Engineer: The target is a bacterial protein with an AsnC/Lrp transcription regulator ligand binding domain: MENRLTLRNEILKNMERNSRIDLKELAVLLGLEEAIVANEIAEMEKEKVICGYHTLIDWDKTGTEKVTALIEVRVTPQRNQGFDRIAERIYNYPEVHAVYLISGGYDLLVTLEGKTLKEVSRFVSEKLAPIDSVISTATYFILKKYKDFGTIMVPKTESERMVVTP

The starting design is an 81-residue minibinder: GDDDDDERRRERREARRLKRQLRDLIDYLRELADEQGVALEIDGEISDDDEDVYPNLSVRFTKNKNGKLVPKLSFKPVPLV

The two are predicted to dock like this:
């Protein structure tokens, strides 16, 4: 039991750094048979310990216009599972990238993507703000991504080119 | 160097693009406010300088006593340089 938890954590740490890590190389790194590592990964995917995979893309470099917004949502006081119902209505929209229940001055933090400032704002005004339990929304736009999901998104400085150790 | 000049040119082009998008956003919010029978609240001013950026851009929606969506747009120009 404890050895399996340690094995899973080592696999997860390596995959978090590089989800495209070669299975054979990972097995060698951990001192294990490839079949054992493959089986543990498959079980973690089945159990939703590994929930999915995502590719970080700098859309600017592809010439594709994309706007990402952070939306603060305040809702009326909720009883029972009221936040879950509101969140479910929101996360089922394909434009919505993330929904978080947060502590602080507002209740939900929503991220979404669109092509333009207008398209994002129209989505909010047509789909989010009209929800009966929603008191208010505040939309802010990401102008530049420096680091996202642990990945630096900007060019290295000259002083940092010399040596980079993982 | 030439790489620094290319980066600055790209930043200026992006600033102009975002400024045009801000104008389109203002037009949309005015149309929305008219449809709701309310006034668009603007706290900001688009400058004539094409090199200005708008890092404080935000859009808020609230509901008034009649249940209508009231838009508020806030922004402040800041020089790109």
């Amino acid at each position: 039991m404890e050895n399996r938890l340690t094995l899973r954590n080592e696999i997860l740490k390596n995959m978090e750094r590089n989800s495209r890590i070669d299975l054979k190389e990972l097995a060698v790194l951990l001192g294990l048979e490839e079949a054992i590592v493959a089986n543990e990964i498959a079980e973690m995917e089945k159990e939703k310990v590994i929930c999915g995979y995502h590719t970080l893309i700098d859309w600017d470099k592809t010439g594709t216009e994309k706007v990402t917004a952070l939306i603060e949502v305040r809702v009326t006081p909720q009883r029972n599972q009221g936040f879950d119902r509101i969140a479910e209505r929101i996360y089922n929209y394909p434009e919505v990238h993330a929904v978080y229940l947060i502590s602080g001055g507002y209740d939900l933090l929503v991220t979404l993507e669109g092509k333009t400032l207008k398209e994002v704002s129209r989505f909010v005004s047509e789909k989010l703000a009209p929800i009966d339990s929603v008191i208010s929304t505040a939309t802010y736009f990401i102008l530049k991504k420096y680091k996202d999901f642990g990945t630096i998104m900007v060019p290295k400085t000259e002083s940092e080119r010399m040596v980079v150790t993982p | 160097g030439d790489d620094d000049d290319d980066e600055r040119r790209r930043e200026r082009r992006e600033a102009r693009r975002l400024k045009r998008q801000l104008r389109d956003l203002i037009d949309y919010l005015r149309e929305l406010a008219d449809e709701q029978g309310v006034a668009l609240e603007i706290d900001g001013e688009i400058s004539d300088d094409d090199e200005d950026v708008y890092p404080n851009l935000s859009v808020r929606f609230t509901k008034n006593k009649n249940g209508k969506l009231v838009p508020k747009l806030s922004f402040k120009p800041v020089p790109l340089v």

How does it sit?

Analyst: The binder's first helix lies against target L117 and K118, with its R10 forming a salt bridge to target D60. Its second strand pairs with the target's strand, V59 and F61 making backbone hydrogen bonds to T139 and T137. Farther along, binder K63 and L69 meet the target loop around A129. All structures and binding effects here come from computation, with nothing measured.

Engineer: What happens with E14R, L25V, F61Y and L69M in the binder?

Analyst: That design is predicted to bind much worse. R14 replaces a like-charge pairing with a salt bridge to target D60, and V25 still touches target L117. However, Y61 loses target A129, M69 loses S125 and P130, and binder K63 gives up much of its hold on the loop. Those losses may outweigh the bridge.

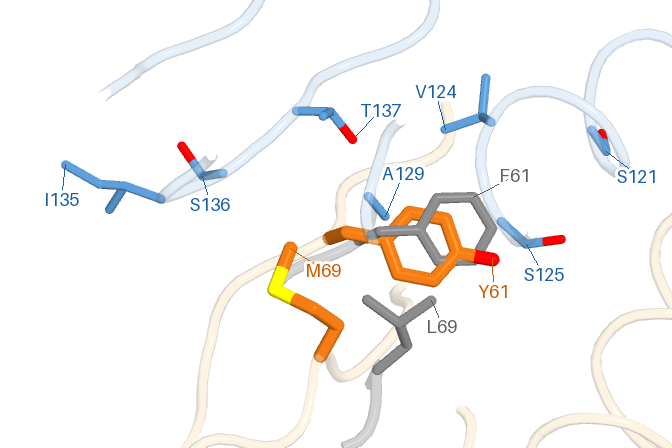
F61Y and L69M near target V124, S125 and A129, with old side chains gray, new ones orange and target residues blue. Throughout, dashed lines are the polar contacts of just the one model drawn; the text goes by what most predictions agree on, which may be fewer bonds.

Engineer: From the start again, what about R10F and L25G?

Analyst: The modelled interface deteriorates sharply. Phenylalanine cannot keep the salt bridge to target D60, and glycine has no side chain to cover target L117. Nearby, binder Q21 loses L117 too.

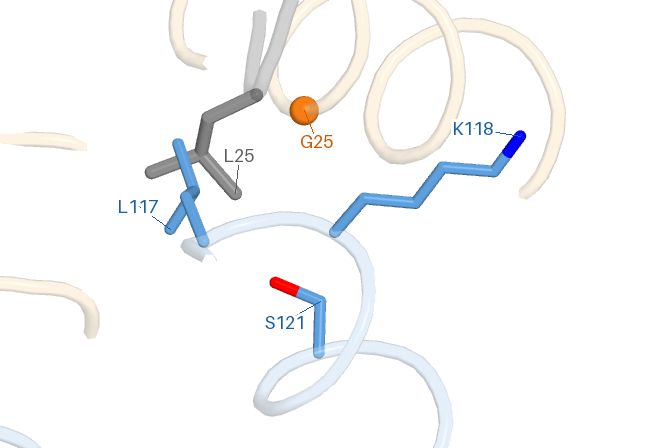
L25G beside target L117, K118 and S121.

Engineer: And L25Y with V59F?

Analyst: These are expected to hurt badly. The original residues touched target L117 and F141, but this design cannot be placed reliably. Two added rings might crowd the interface, though there are no dependable contacts to confirm it.

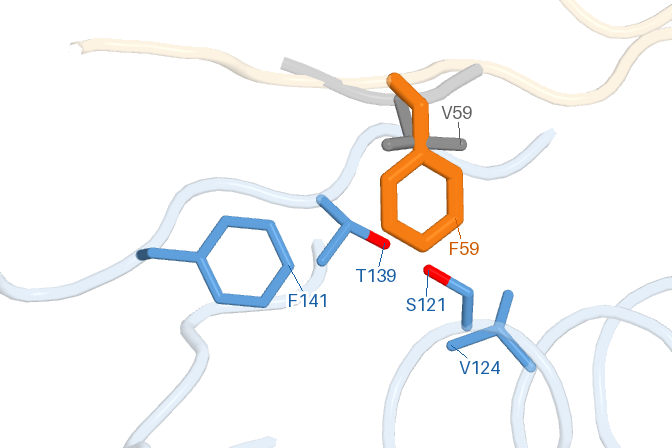
V59F with target V124, T139 and F141.

Engineer: How do L18F, Y28F and L69W fare?

Analyst: The design is predicted to bind worse. F18 sits more fully against target L117 and L143, while F28 trades a hydrogen bond with target S125 for contact with S121. W69 reaches target V134 through S136, but binder F61 and K63 both lose A129. The large indole may displace its neighbours.

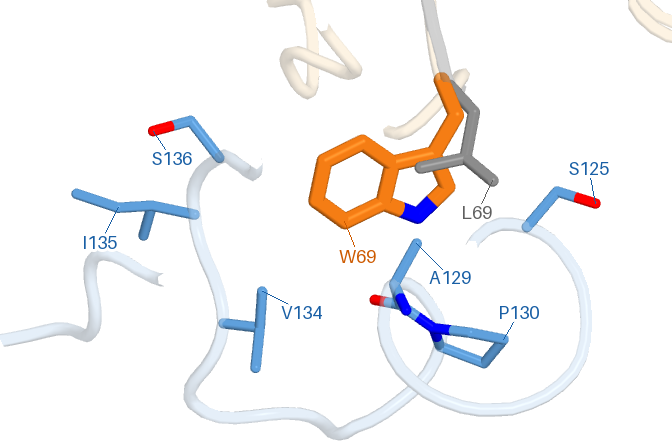
L69W among target A129, V134, I135 and S136.

Engineer: What do E11Q, E14K and L57V do to the starting design?

Analyst: The modelled interface improves, making this the best design so far. E14 put negative charge beside target D60; K14 forms a salt bridge there and hydrogen bonds to the backbone of target L143. That is the likeliest gain, since Q11 only grazes target K144, and V57 keeps F141 while losing L117.

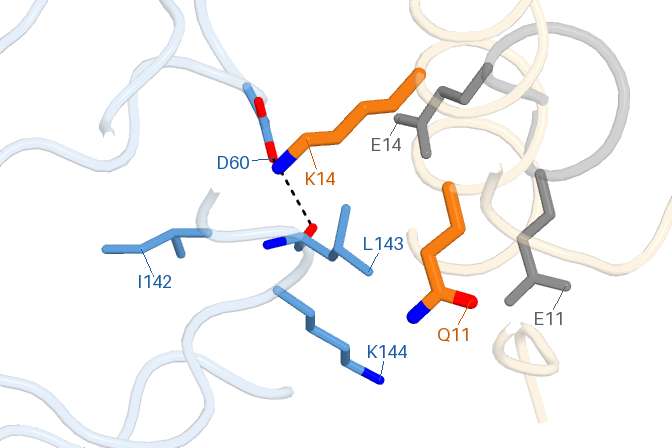
E14K and E11Q near target D60, L143 and K144.

Engineer: Suppose D24E and Y54F are added to that.

Analyst: The pair is predicted to be helpful, and both are carried forward. Position 24 still only brushes target K118, and the ring at 54 still rests against target L143. Dropping a hydroxyl may suit that nonpolar neighbour, but the contacts show no clear cause.

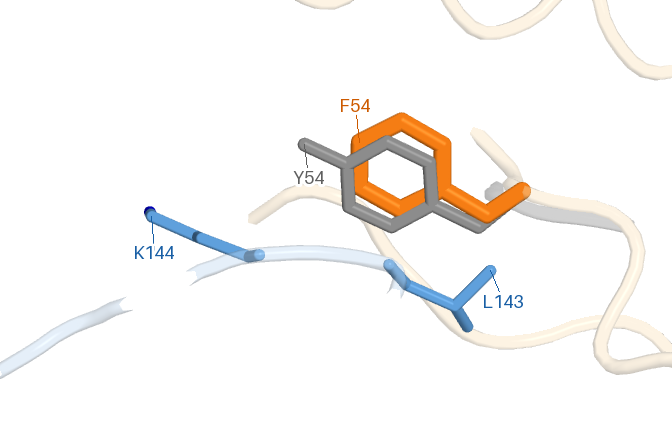
Y54F beside target L143 and K144.

Engineer: What about L25F and V78I?

Analyst: Predicted binding is much worse. F25 keeps target L117 and adds S121 and F141, while position 78 remains at the edge of target L143. The added contacts do not explain the drop; perhaps the ring fits poorly between the chains.

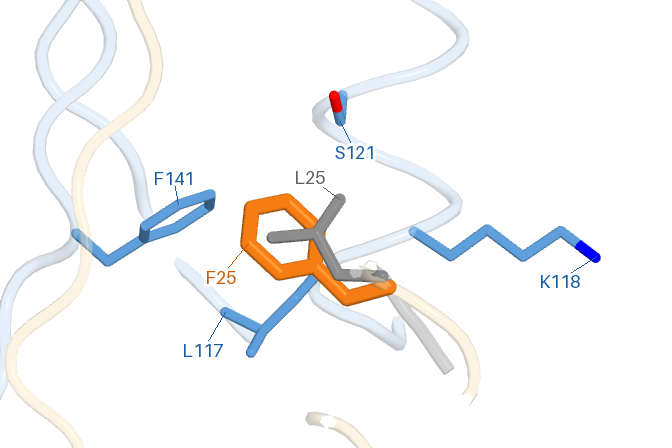
L25F among target L117, S121 and F141.

Engineer: And Q11R, K14A and V57L?

Analyst: They are expected to hurt. Alanine removes both the salt bridge to target D60 and the hydrogen bond to L143. R11 finds no lasting partner, and L57 touches target F141 as valine did, so losing the lysine is the probable cost.

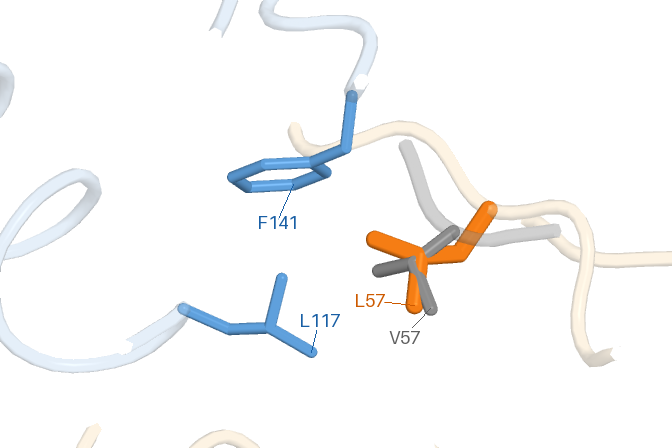
V57L near target L117 and F141.

Engineer: How does L22A with K63E compare with the best design so far?

Analyst: The modelled interface deteriorates. K63 donated hydrogen bonds to the backbone of target A129, I131 and V134. Glutamate cannot offer those to carbonyl oxygens and is left skimming V134 and I135. Position 22 hardly meets target L117 either way, though alanine could weaken the binder's own core.

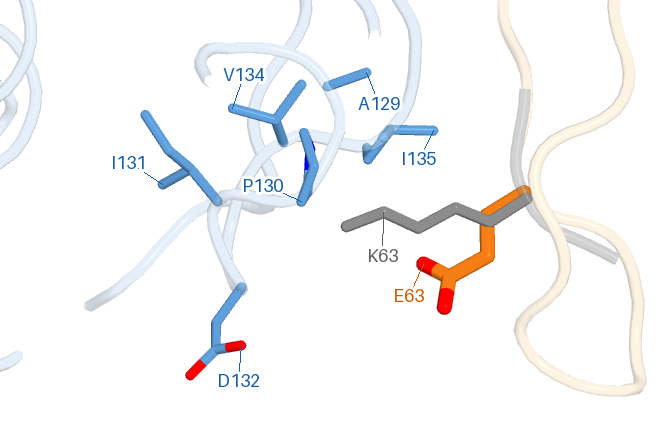
K63E at the target loop from A129 to I135.

Engineer: What comes of E7R, P55R and L69M?

Analyst: Together they are predicted to be very harmful. R7 loses the contact E7 had with target P155, and binder R10 and F54 lose target K61 and L143. R55 stays peripheral, like the proline, and M69 adds target P130. The damage appears spread out, with no single mutation identifiable as the cause.

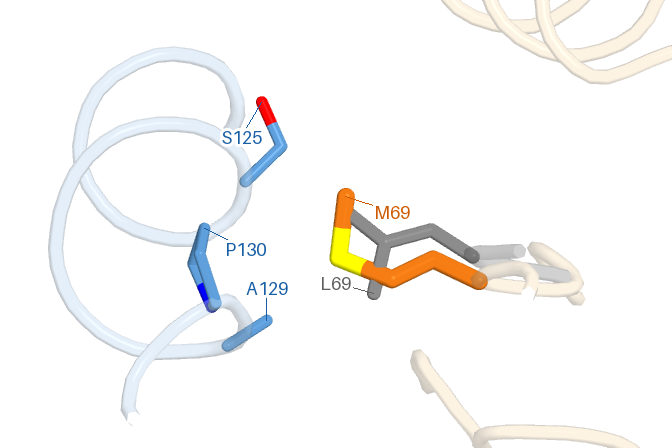
L69M with target S125, A129 and P130.

Engineer: What about D4S, Q21R, S58V and K63R?

Analyst: This design is predicted to bind worse. S4 gives up a salt bridge to target R161. R21 gains one to target E65 but loses the hydrogen bond to L117's backbone, and V58 keeps target Y140. R63 bonds to the backbone of target A129 and P130 but loses I131 and V134, suggesting that lysine's compact tip fits this loop more closely.

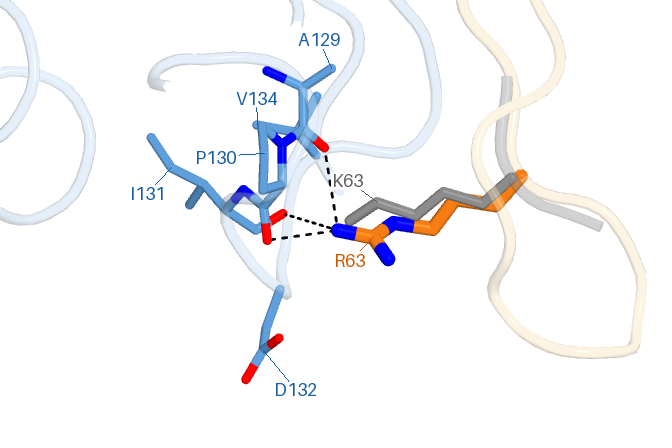
K63R beside target A129, P130, I131 and V134.

Engineer: And L25P with V59I?

Analyst: The modelled interface deteriorates greatly. P25 still touches target L117 and adds K118; I59 keeps the backbone bond to target T139 and adds F141. The contacts do not account for this, but proline lacks the backbone NH a helix needs and may distort the binder.

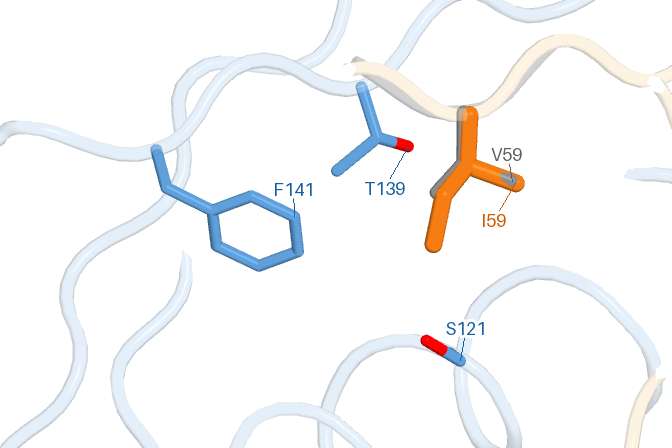
V59I near target T139 and F141.

Engineer: How about Q21L and V57Y?

Analyst: Expect these to hurt considerably. L21 stays against target T116 and L117, but without an amide it loses the hydrogen bond to L117's backbone. Y57 touches L117 as well as F141. The lost bond, crowding by the ring, or both could be responsible.

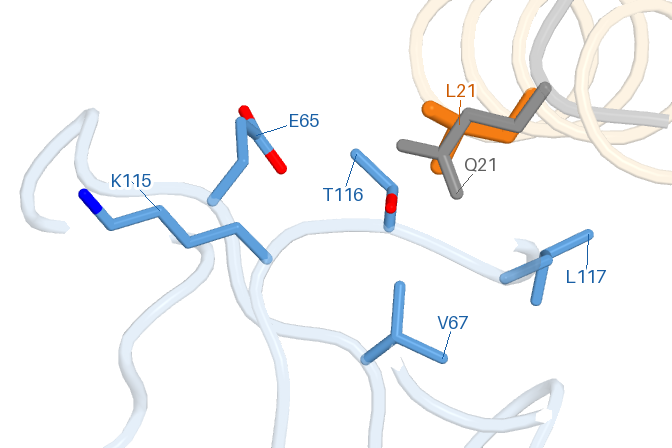
Q21L beside target T116 and L117.

Engineer: What follows from L18I, Y28G, F54L and P55L?

Analyst: The set is predicted to be harmful. Glycine removes the ring that lay against target K118 and R122 and hydrogen bonded to S125, and it also favors helices less. Contacts at the other positions, around target L117 and L143, change little, so Y28G is the main suspect.

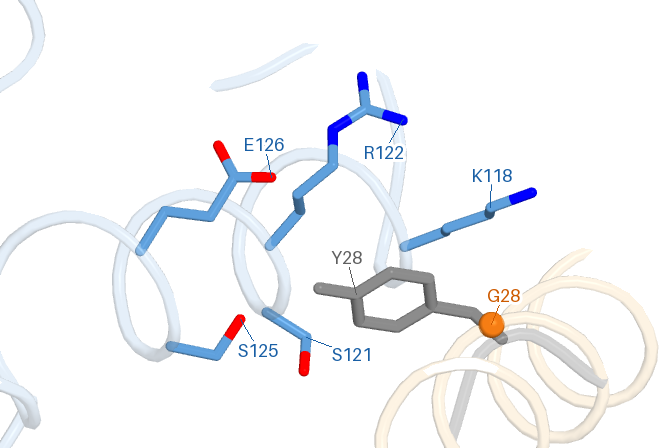
Y28G facing target K118, R122 and S125.

Engineer: What about D4L, Y28F, N56A and L80I?

Analyst: The design is predicted to bind better and becomes the best design so far. L4 swaps the salt bridge to target R161 for nonpolar contact with P155. F28 loses the bond to target S125 but lies against K118, S121 and R122. A56 draws back from target L143, and position 80 still only grazes K144. Y28F also appeared in a design that fared worse, so it cannot take the credit alone.

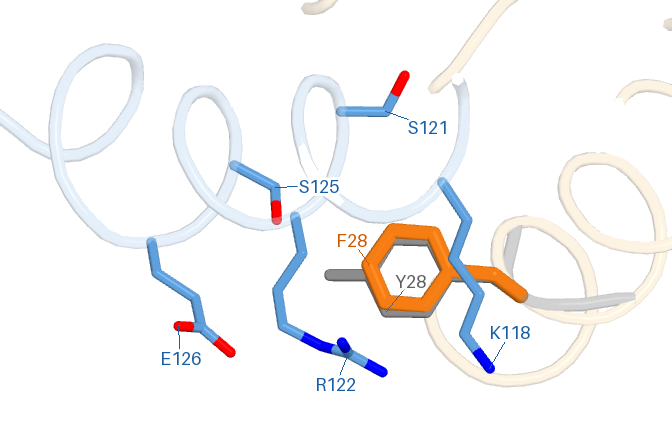
Y28F with target K118, S121, R122 and S125.

Engineer: Building on that, what do E7R, R10E, L25V and L69F do?

Analyst: The modelled interface deteriorates markedly. R7 leaves target P155 and approaches the like-charged K144, while E10 loses target K61. V25 retains target L117 and adds K118. F69 exchanges target S125 for P130, and binder K63 shifts its bonding away from A129. Both ends of the interface are disturbed.

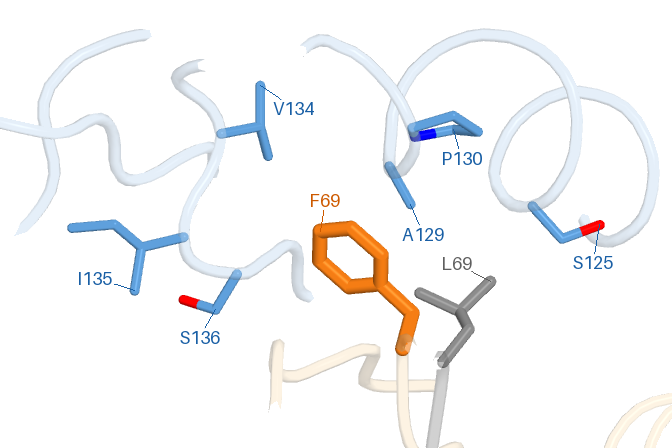
L69F near target S125, A129 and P130.

Engineer: And K14E, F54Y and V57L?

Analyst: That design is predicted to bind far worse. E14 again sets negative charge beside target D60, losing the salt bridge and the bond to L143. Y54 and L57 keep target L143 and F141. New salt bridges from binder E7 and R10 apparently fail to compensate.

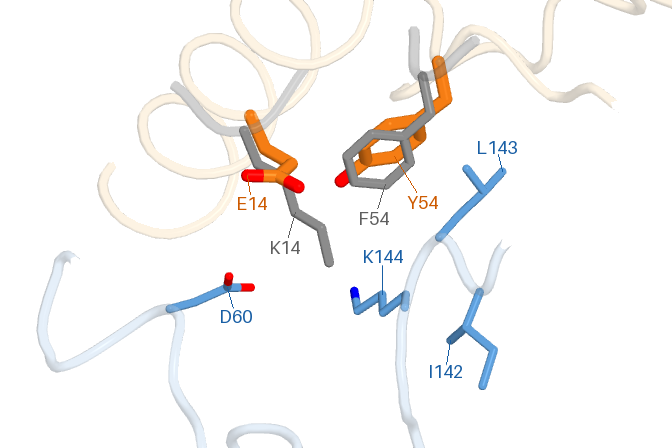
K14E and F54Y near target D60 and L143.

Engineer: Which design comes out best overall?

Analyst: The one carrying D4L, E11Q, E14K, D24E, Y28F, Y54F, N56A, L57V and L80I. It is predicted to bind far better than the start, with a confidently modelled interface. Its sequence is: GDDLDDERRRQRRKARRLKRQLRELIDFLRELADEQGVALEIDGEISDDDEDVFPAVSVRFTKNKNGKLVPKLSFKPVPIV

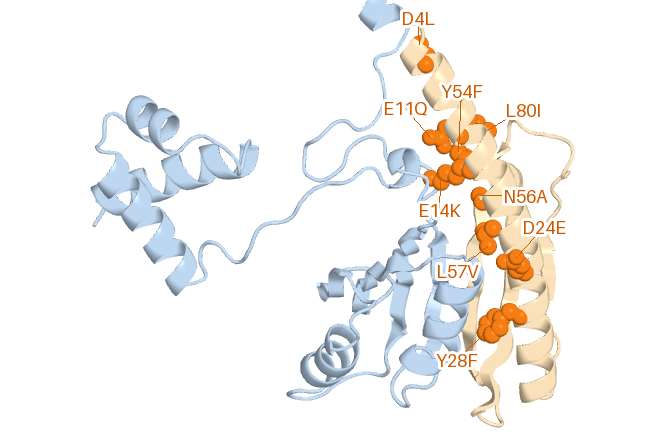
The final complex, with the target pale blue, the binder pale orange and side chains that differ from the start as orange spheres.

Engineer: So what does this target want from a binder?

Analyst: The predictions favor a strand pairing with target T137 and T139 through binder F61 and V59, with modest V57 against target F141 and a ring at 54 against L143. On the helix, they favor lysine at 14 for target D60, glutamine at 21 for L117's backbone, leucine at 25 for its side chain, and an aromatic at 28 along K118 and R122. Binder L4 and E7 meet target P155, while K63 and L69 hold the loop around A129.

They disfavor acidic residues at binder 14 or 63, glycine or proline in the helix's contact face, and extra bulk at 57, 59 or 69. Every design that replaced L25 fared far worse, with larger and smaller residues alike. Because mutations always came in groups, each of these preferences remains an inference.